Engineering a Minibinder Against a Vibrio Amino Acid-Binding Protein

The surface covered by the binder had two parts: a helical face bearing tyrosines and charged side chains, and a neighbouring cluster of tryptophans. It belonged to the periplasmic amino acid-binding protein of a putative Vibrio ABC transporter, possibly represented here by a single domain.

Target sequence: MGLSYHRVMVKGMVIWGISVTCYATTSLNVAQDIWPPYVMDTPIGEGIAHDIVTQGLVRAGYKFAYQHKPWARVLKETYYGKNDIIVAIWKSAERERKYHFTEPYLYNHLAVISRAGNDKFDYQGLDSLNGLKVALIDNYAYPSDLLDHPNIEPVPSSDLTTSFRLLLSHRADVVVSDEFVALWTLKEAKLPHGRFHFSANKLATNSLHAAVRKSHPLSQQIVYSLNYHFRTIDEVKLGELKKKYGLEKIELERP

Starting binder sequence: MTMDEEIFLDAMELYKKGTPEEQKQALEILQQAAEDGGKKSFRDVMFDVFEVLADSQSSKDKH

In silico complex, binder last:
Amino acid sequence: MGLSYHRVMVKGMVIWGISVTCYATTSLNVAQDIWPPYVMDTPIGEGIAHDIVTQGLVRAGYKFAYQHKPWARVLKETYYGKNDIIVAIWKSAERERKYHFTEPYLYNHLAVISRAGNDKFDYQGLDSLNGLKVALIDNYAYPSDLLDHPNIEPVPSSDLTTSFRLLLSHRADVVVSDEFVALWTLKEAKLPHGRFHFSANKLATNSLHAAVRKSHPLSQQIVYSLNYHFRTIDEVKLGELKKKYGLEKIELERP
Amino acid sequence: MTMDEEIFLDAMELYKKGTPEEQKQALEILQQAAEDGGKKSFRDVMFDVFEVLADSQSSKDKH
Repeated sequence: MGLSYHRVMVKGMVIWGISVTCYATTSLNVAQDIWPPYVMDTPIGEGIAHDIVTQGLVRAGYKFAYQHKPWARVLKETYYGKNDIIVAIWKSAERERKYHFTEPYLYNHLAVISRAGNDKFDYQGLDSLNGLKVALIDNYAYPSDLLDHPNIEPVPSSDLTTSFRLLLSHRADVVVSDEFVALWTLKEAKLPHGRFHFSANKLATNSLHAAVRKSHPLSQQIVYSLNYHFRTIDEVKLGELKKKYGLEKIELERP
Repeated sequence: MTMDEEIFLDAMELYKKGTPEEQKQALEILQQAAEDGGKKSFRDVMFDVFEVLADSQSSKDKH
């Protein structure tokens, strides 16, 4: 399946070696998908993950251009060099072959949420869900051991707001969701946090990192600069970010 | 395998999964690149193809 201009593409790839002096002000291409409240495109702001990482780039003196892309494009285009930095990504062995990862700067907690009051439920492992109605959002990537757990009654849901309404109507007993996504969704839907109970025990936890393409000549310097920023963010600044995104009650885990 | 071979294979995989409209748009991008006499690099053409094919095929996220 050849292109009529495949020879033109090959000719365009001829590159002379040139000695180039690297500058600290190199412009970086930064990319991420929409994932509220981590990354957003709204009048309120661009998201807590976006703000933490881009403030670190500014603090270290980097210029950058920022673009929202679907997640598959973020991964592929960063690997192939169109982007230099992914804002918010989980680490894996496959991804570590393609990118250099920062230390974590946030954590994704998969929360177990119930009605407040007499119906509150404190998660104690998968078997504690036995006999409960669990709202599950179509096509959400839940841990496989939850999806395969034989003793829950799954209740299909189209989105997280619907899942919370299933709780309030007693059609579900439990909602499983990323904790920040849940808090943001309640705020956006104008559903009071106090109507819900967030179990202290989380179903899963993933560290959240930024990642830099390995082929960038400053990749390790960028990672070092971001790690320094993550370790040294002013607590007043963190408090402002939390308030901006409805996360006032959360204690952020520092590296 | 070279990076150019990898990006081409990725584009082919996305093309196969594309809707007829996405496939048509991807072919139009390739035709336009041919008519432009190679003004865009091979990778830049492949990134344009990704834009048409990958936007609609993004899975729900494993970030």

The 63-residue minibinder laid its first and third helices against the target's helical face, around K76 and Y80. Its C-terminal tail ran past target R73 and ended among target W35, W71 and W90. All structures and effects described here came from computational prediction, and none was measured. Each mutant was made from the working design, meaning the best design up to that point, and compared with it. Changes always refer to binder residues.

1. For the E6M/F47Y/K62A/H63R mutant, binding was expected to be far weaker than the starting design's. In the first helix, E6 had hydrogen-bonded to target Y79, while F47 in the third lay against target E77, Y80 and K82. In the tail, K62 had touched target A141, and H63 had sat among the tryptophans and bonded to target D33. The mutant could not be placed reliably, and with both parts of the interface altered, no one change could be blamed.

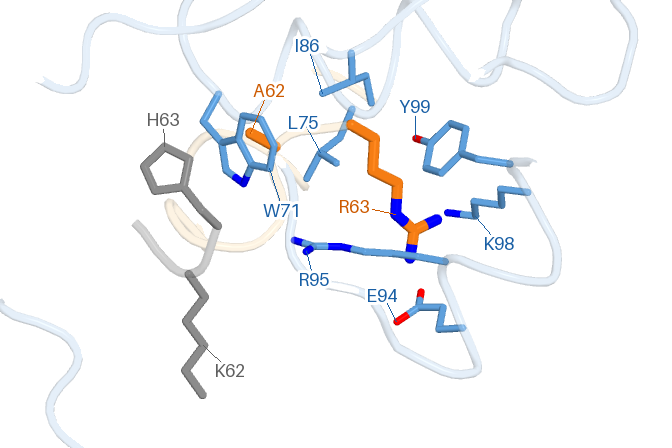
H63R and K62A overlaid on the earlier pose near target W71 and R95, with old side chains gray, new ones orange and target residues blue. Throughout, dashed lines are the polar contacts of just the one model drawn; the text goes by what most predictions agree on, which may be fewer bonds.

2. A34W/G37Q/F42W/D61L was very harmful to predicted binding. A34 in the second helix, G37 in the following loop and F42 in the third helix had no lasting target contacts, and tail residue D61 only grazed target W71 and A141. The old contacts therefore did not explain why no dependable complex emerged. Added bulk may have disturbed the binder's own fold.

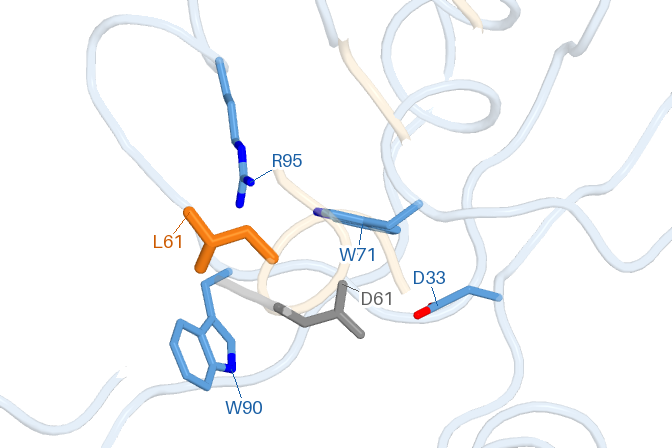
D61L overlaid on the earlier pose near target D33, W71, W90 and R95.

3. With E6Q/I7K/F42L installed, the binder was predicted to be far inferior, and its position became uncertain. E6 and I7 had both rested on target Y80, whereas F42 lay outside the interface. Removing a negative charge and adding a positive one may have suited the nearby target lysines poorly, although neither change was tested alone.

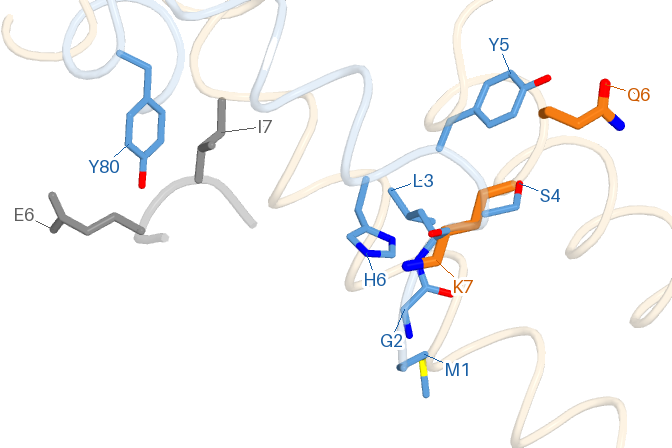
E6Q and I7K overlaid on the earlier pose near target Y80 and residues M1 to H6.

4. Given L30Q/A33V/G37I/H63D, the binder's modelled hold on the target loosened greatly, leaving no trustworthy arrangement. Of the four original residues, only H63 had steadily contacted the target. Aspartate there would offer the tryptophans no ring and could repel target D33, but the changes in and after the second helix might also have upset the fold.

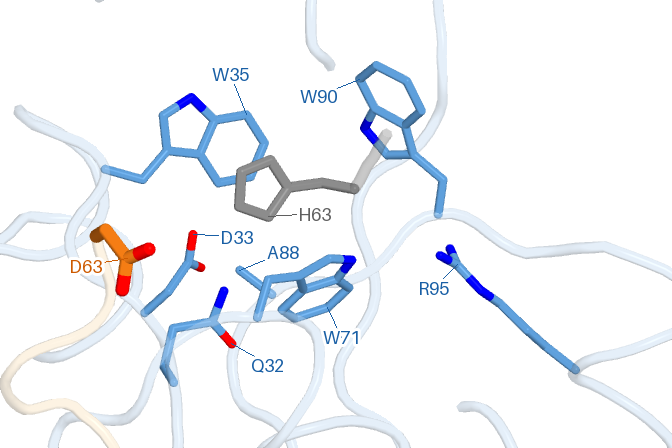
H63D overlaid on the earlier pose near target D33, W35, W71 and W90.

5. For the I7V/L30I/E51M mutant, binding was expected to be much weaker than the working design's. I7 had touched target Y80, E51 in the third helix had touched target R73, and L30 made no steady contact. Valine shortened the reach toward the tyrosine, and methionine removed a negative charge beside the arginine. Either could have mattered, but the modelled complex was too uncertain to say.

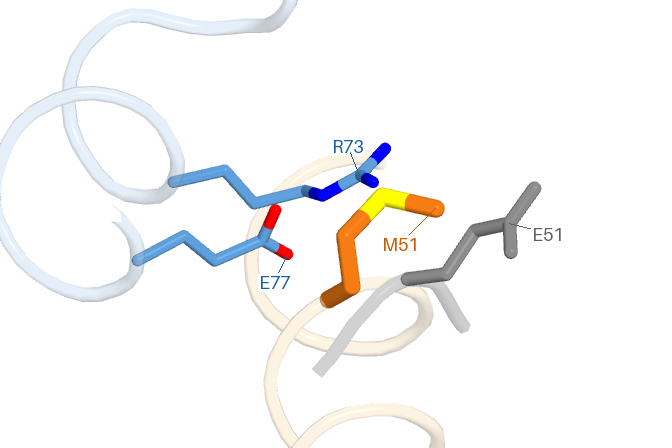
E51M overlaid on the earlier pose near target R73 and E77.

6. F42M was inconsequential for predicted binding and was not kept. Neither side chain made a steady target contact. This third-helix position evidently tolerated a flexible hydrophobic residue in place of an aromatic one.

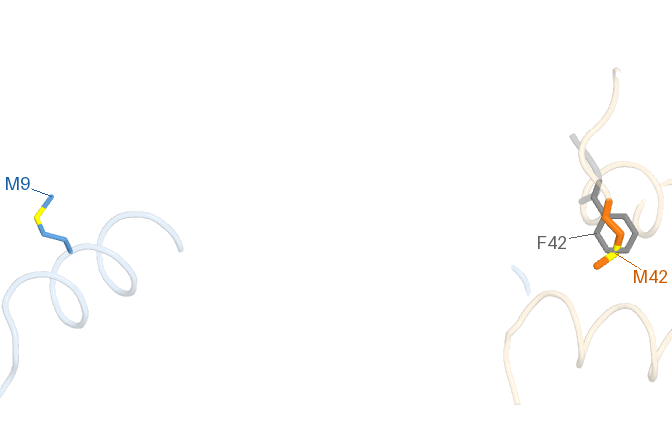
F42M, shown with target M9.

7. With D10L/L14M/D55E installed, the binder was predicted to be markedly inferior and found no convincing placement. D10 in the first helix had formed a salt bridge with target K76 and a hydrogen bond with target Y80, and a leucine side chain could supply neither. That loss was a plausible cause. However, L14, which brushed target K76, and tail residue D55, which paired with target R73, changed too.

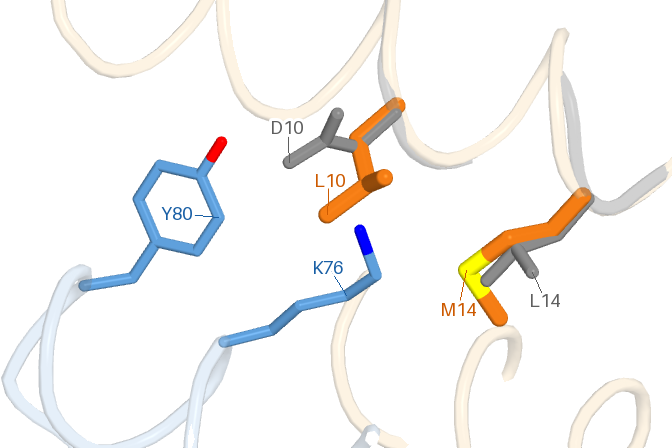
D10L and L14M overlaid on the earlier pose near target K76 and Y80.

8. Given I7M/R43K/D61N, the predicted hold on the target tightened. M7 lay against target Y80 as isoleucine had, and added a hydrogen bond to it through the binder's backbone. In the third helix, K43 bonded to the backbone of Y80, a residue R43 had only skimmed. N61 had no steady contact, and binder E6 and D55 lost packing against target Y80 and P70, respectively. Closer engagement of Y80 may have explained the gain, though the changes were not separated. All three were carried into the new working design.

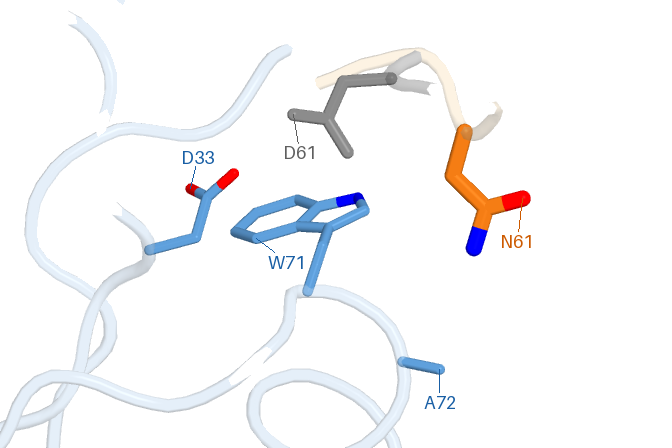
D61N, shown with target D33, W71 and A72.

9. For the K60M mutant, binding was expected to be on par with the working design's. Lysine at this tail position had scarcely reached target N139 and A141. Methionine formed backbone-to-backbone hydrogen bonds with both and leaned on target Y140. The extra contacts brought no clear benefit, and the working design stayed as it was.

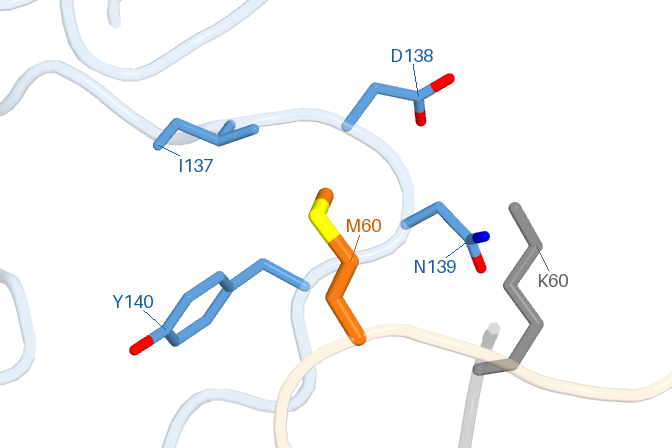
K60M, with the old binder overlaid on the new pose, near target N139 and Y140.

10. M7L/F47T/E51D/K60E was severely harmful to predicted binding, and the mutant could not be positioned with confidence. M7 and F47 had both covered target Y80, E51 had met target R73, and K60 had been a marginal contact. Threonine could hardly replace the broad surface of phenylalanine, and aspartate had less reach than glutamate, but the individual costs were unknown.

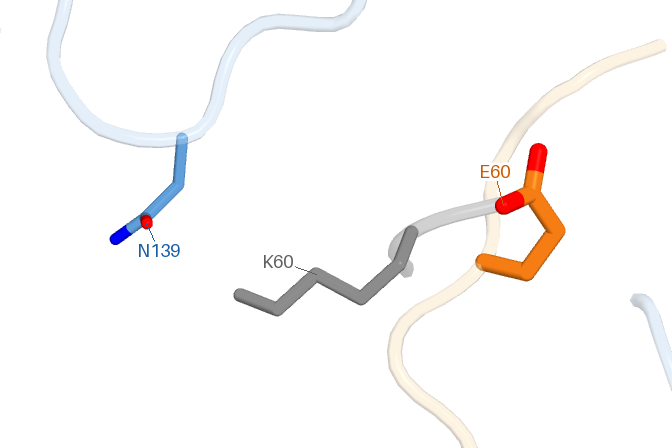
K60E, shown with target N139.

11. With H63L installed, the binder was predicted to be inferior. The terminal histidine had bonded to target D33 and nestled against W35, W71 and W90. Leucine settled instead against target L110, Y140, A141 and Y142, and the binder's pose shifted. Binder K62 gained contact with target W35 but lost its backbone bonds to target W71 and R95. The original site appeared to prefer a side chain that was both aromatic and polar.

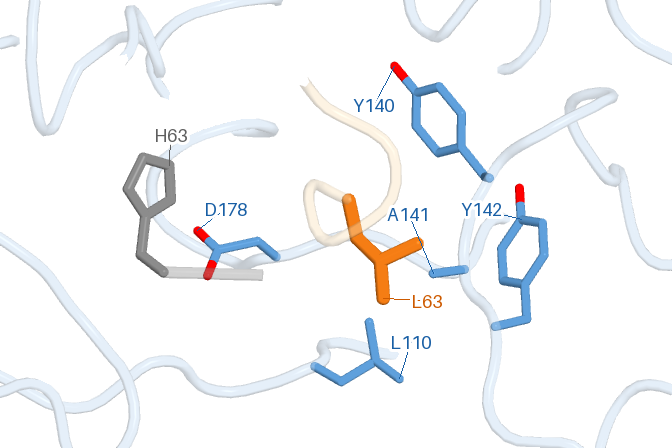
H63L, with the old binder overlaid on the new pose, near target L110, Y140, A141 and Y142.

12. Given E6D/D10E/K62E, the modelled hold loosened sharply. The shorter D6 lost target Y79 and bonded only to Y80. The longer E10 kept the salt bridge to target K76 but gave up its packing and its bond to Y80, and binder K43 also let go of that tyrosine. E62 retained its backbone bonds but no longer touched target A141. New contacts from binder L14 and D55 did not compensate. The result suggested that preserving charge in the first helix was not enough, although K62E may have shared the blame.

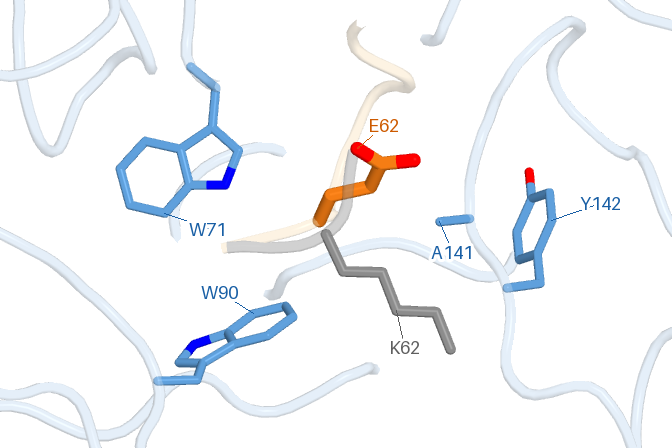
K62E, shown with target W71, W90, A141 and Y142.

13. For the M7A/E51Q/K60R/K62R mutant, binding was expected to be far weaker than the working design's. Alanine removed most of the side chain that had lain on target Y80, and glutamine removed the charge beside target R73. The two tail arginines kept their positive charge but added bulk near target A141. No reliable complex was available to distinguish these effects.

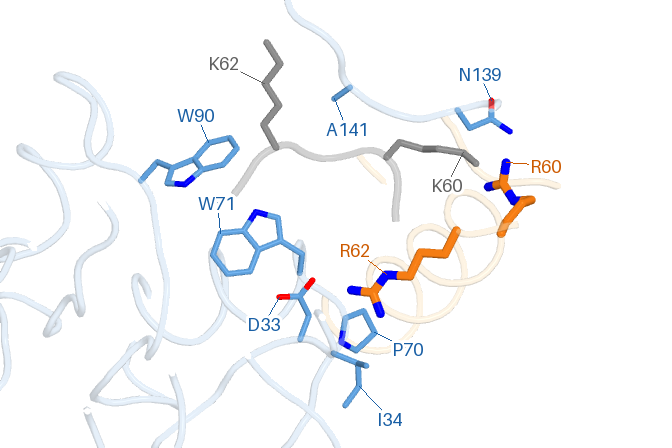
K62R and K60R overlaid on the earlier pose near target W71, W90, N139 and A141.

14. D55F/K60G/K62Y/H63M was harmful to predicted binding. F55, like D55, only brushed target P70, and G60 made no lasting contact. Y62 lost the backbone bonds to target W71 and R95. M63 still touched target W35 and W90, but not D33 or W71. This fitted a preference for histidine at the end of the tail, without isolating it.

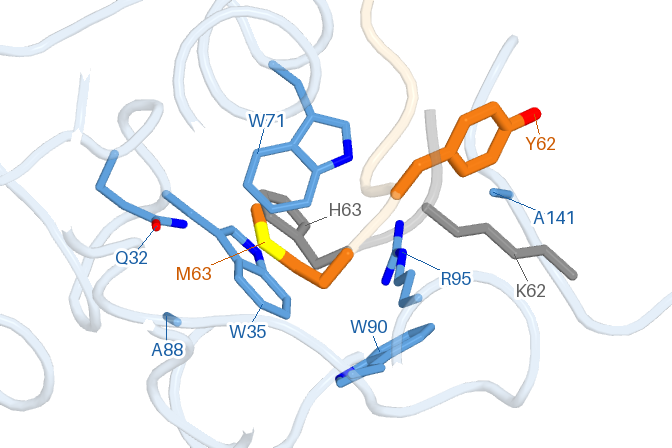
H63M and K62Y, shown with target W35, W71, W90 and R95.

15. With S58G installed, the binder was predicted to be equivalent, and serine was retained. Its hydroxyl had bonded to the backbone of target W71, whereas glycine made no steady contact. That bond apparently contributed little in this version of the tail.

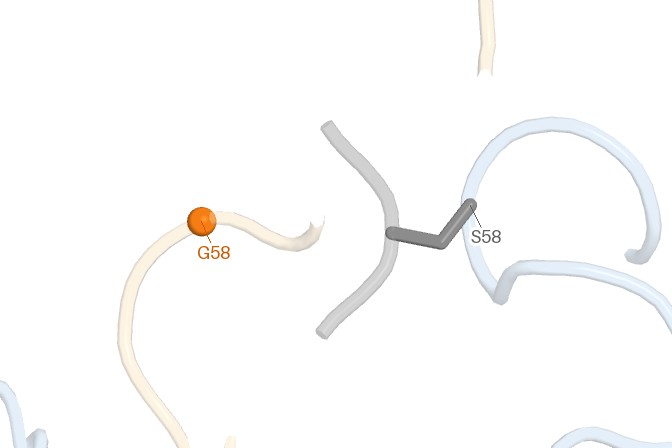
S58G, with the old binder overlaid on the new pose and no target residue close enough to draw.

16. Given A54L, the predicted hold on the target tightened. Alanine, just beyond the third helix, had touched only target R73. Leucine spanned target A72, R73 and K76, probably exploiting the nonpolar stems of the two basic side chains. Binder E51 and D55 also gained salt bridges to R73, while M7 lost its backbone bond to target Y80. A54L entered the working design.

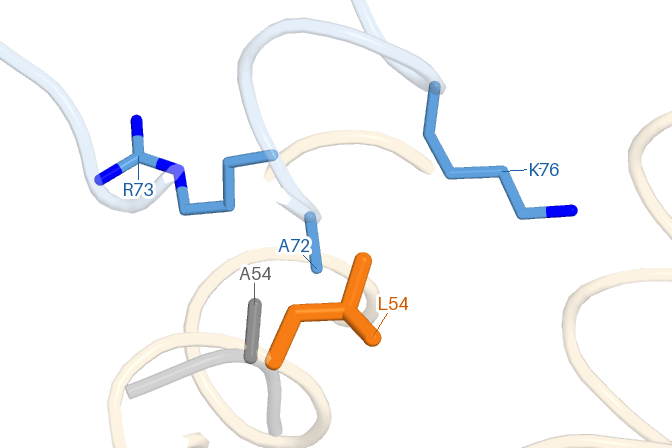
A54L, shown with target A72, R73 and K76.

17. For the Q25K/D55P/S59T/K60M mutant, binding was expected to be stronger than the working design's. Position 25 in the second helix stayed out of contact. P55 traded the salt bridge with target R73 for packing on A72 and may have stiffened the tail. Unlike serine, T59 engaged target N139, Y140 and A141, hydrogen-bonding to N139. M60 lay on Y140, as lysine by then also had, and paired its backbone with N139 and A141. Binder S58 gained bonds to target D33, W71 and N139, while E6 and K62 each lost a backbone bond. K60M had earlier been neutral alone, and no single change could be credited. All four were carried forward.

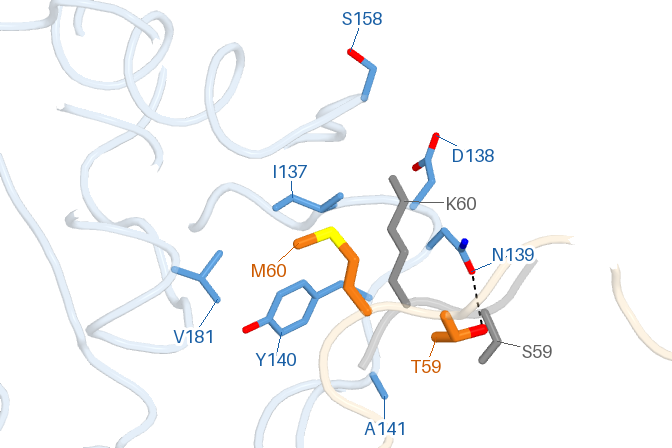
K60M and S59T, shown with target N139, Y140 and A141.

18. E51Q was very harmful to predicted binding. Glutamate had packed against target R73 and formed a salt bridge with it. Glutamine, similar in size but uncharged, kept no steady contact. The pose shifted, and binder T59 lost its packing on target A141. The charge therefore seemed important, perhaps especially once D55 was gone, and E51 was retained.

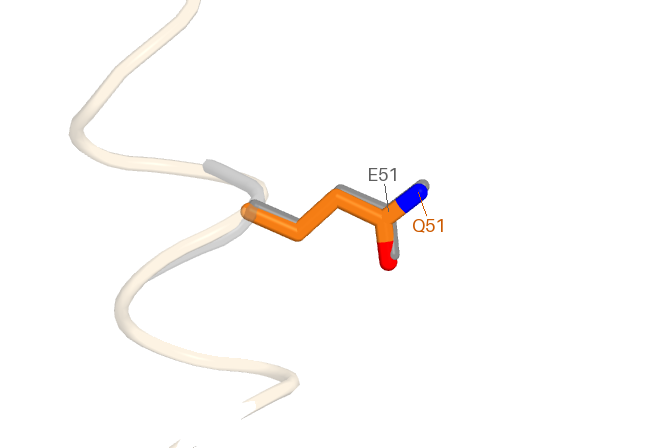
E51Q, with the old binder overlaid on the new pose and no target residue close enough to draw.

The best design overall was mutant 17, which carried I7M/Q25K/R43K/A54L/D55P/S59T/K60M/D61N. It was predicted to bind far better than the starting design, and its interface was modelled with confidence.

Final binder sequence: MTMDEEMFLDAMELYKKGTPEEQKKALEILQQAAEDGGKKSFKDVMFDVFEVLLPSQSTMNKH

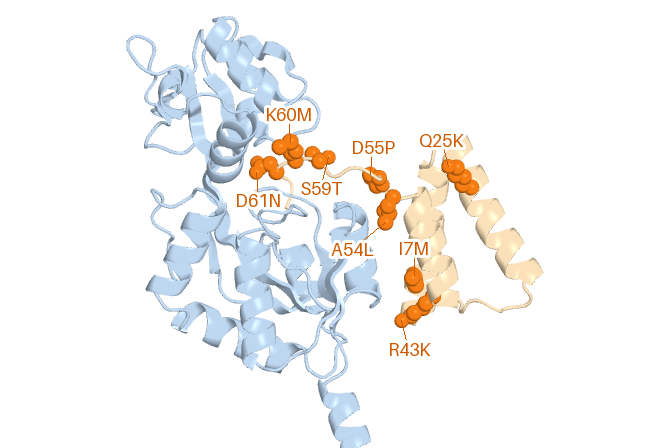
The final complex, with the target pale blue, the binder pale orange and side chains that differ from the start shown as orange spheres.

On the target's helical face, the predictions favored hydrophobic cover for Y80, supplied by binder M3, M7, F47 and F50, together with well-placed acids. Binder E6 bonded to target Y79, D10 to K76 and Y80, and E51 to R73. Leucine at binder position 54 was preferred to alanine for covering target A72, R73 and K76. Along the tail, the favored design placed P55 on target A72 and ran S58, T59, M60 and N61 along the target's N139 to A141 loop, combining hydrogen bonds with packing. It ended with H63, whose polar ring suited target D33 and the tryptophans.

The clearest things to avoid, according to the predictions, were neutralizing E51 and replacing H63 with an aliphatic side chain. Altering the length or charge of E6 and D10, shrinking M7 or F47, and changing several residues in and around the second helix also accompanied large predicted losses, although those changes were tested only in combination.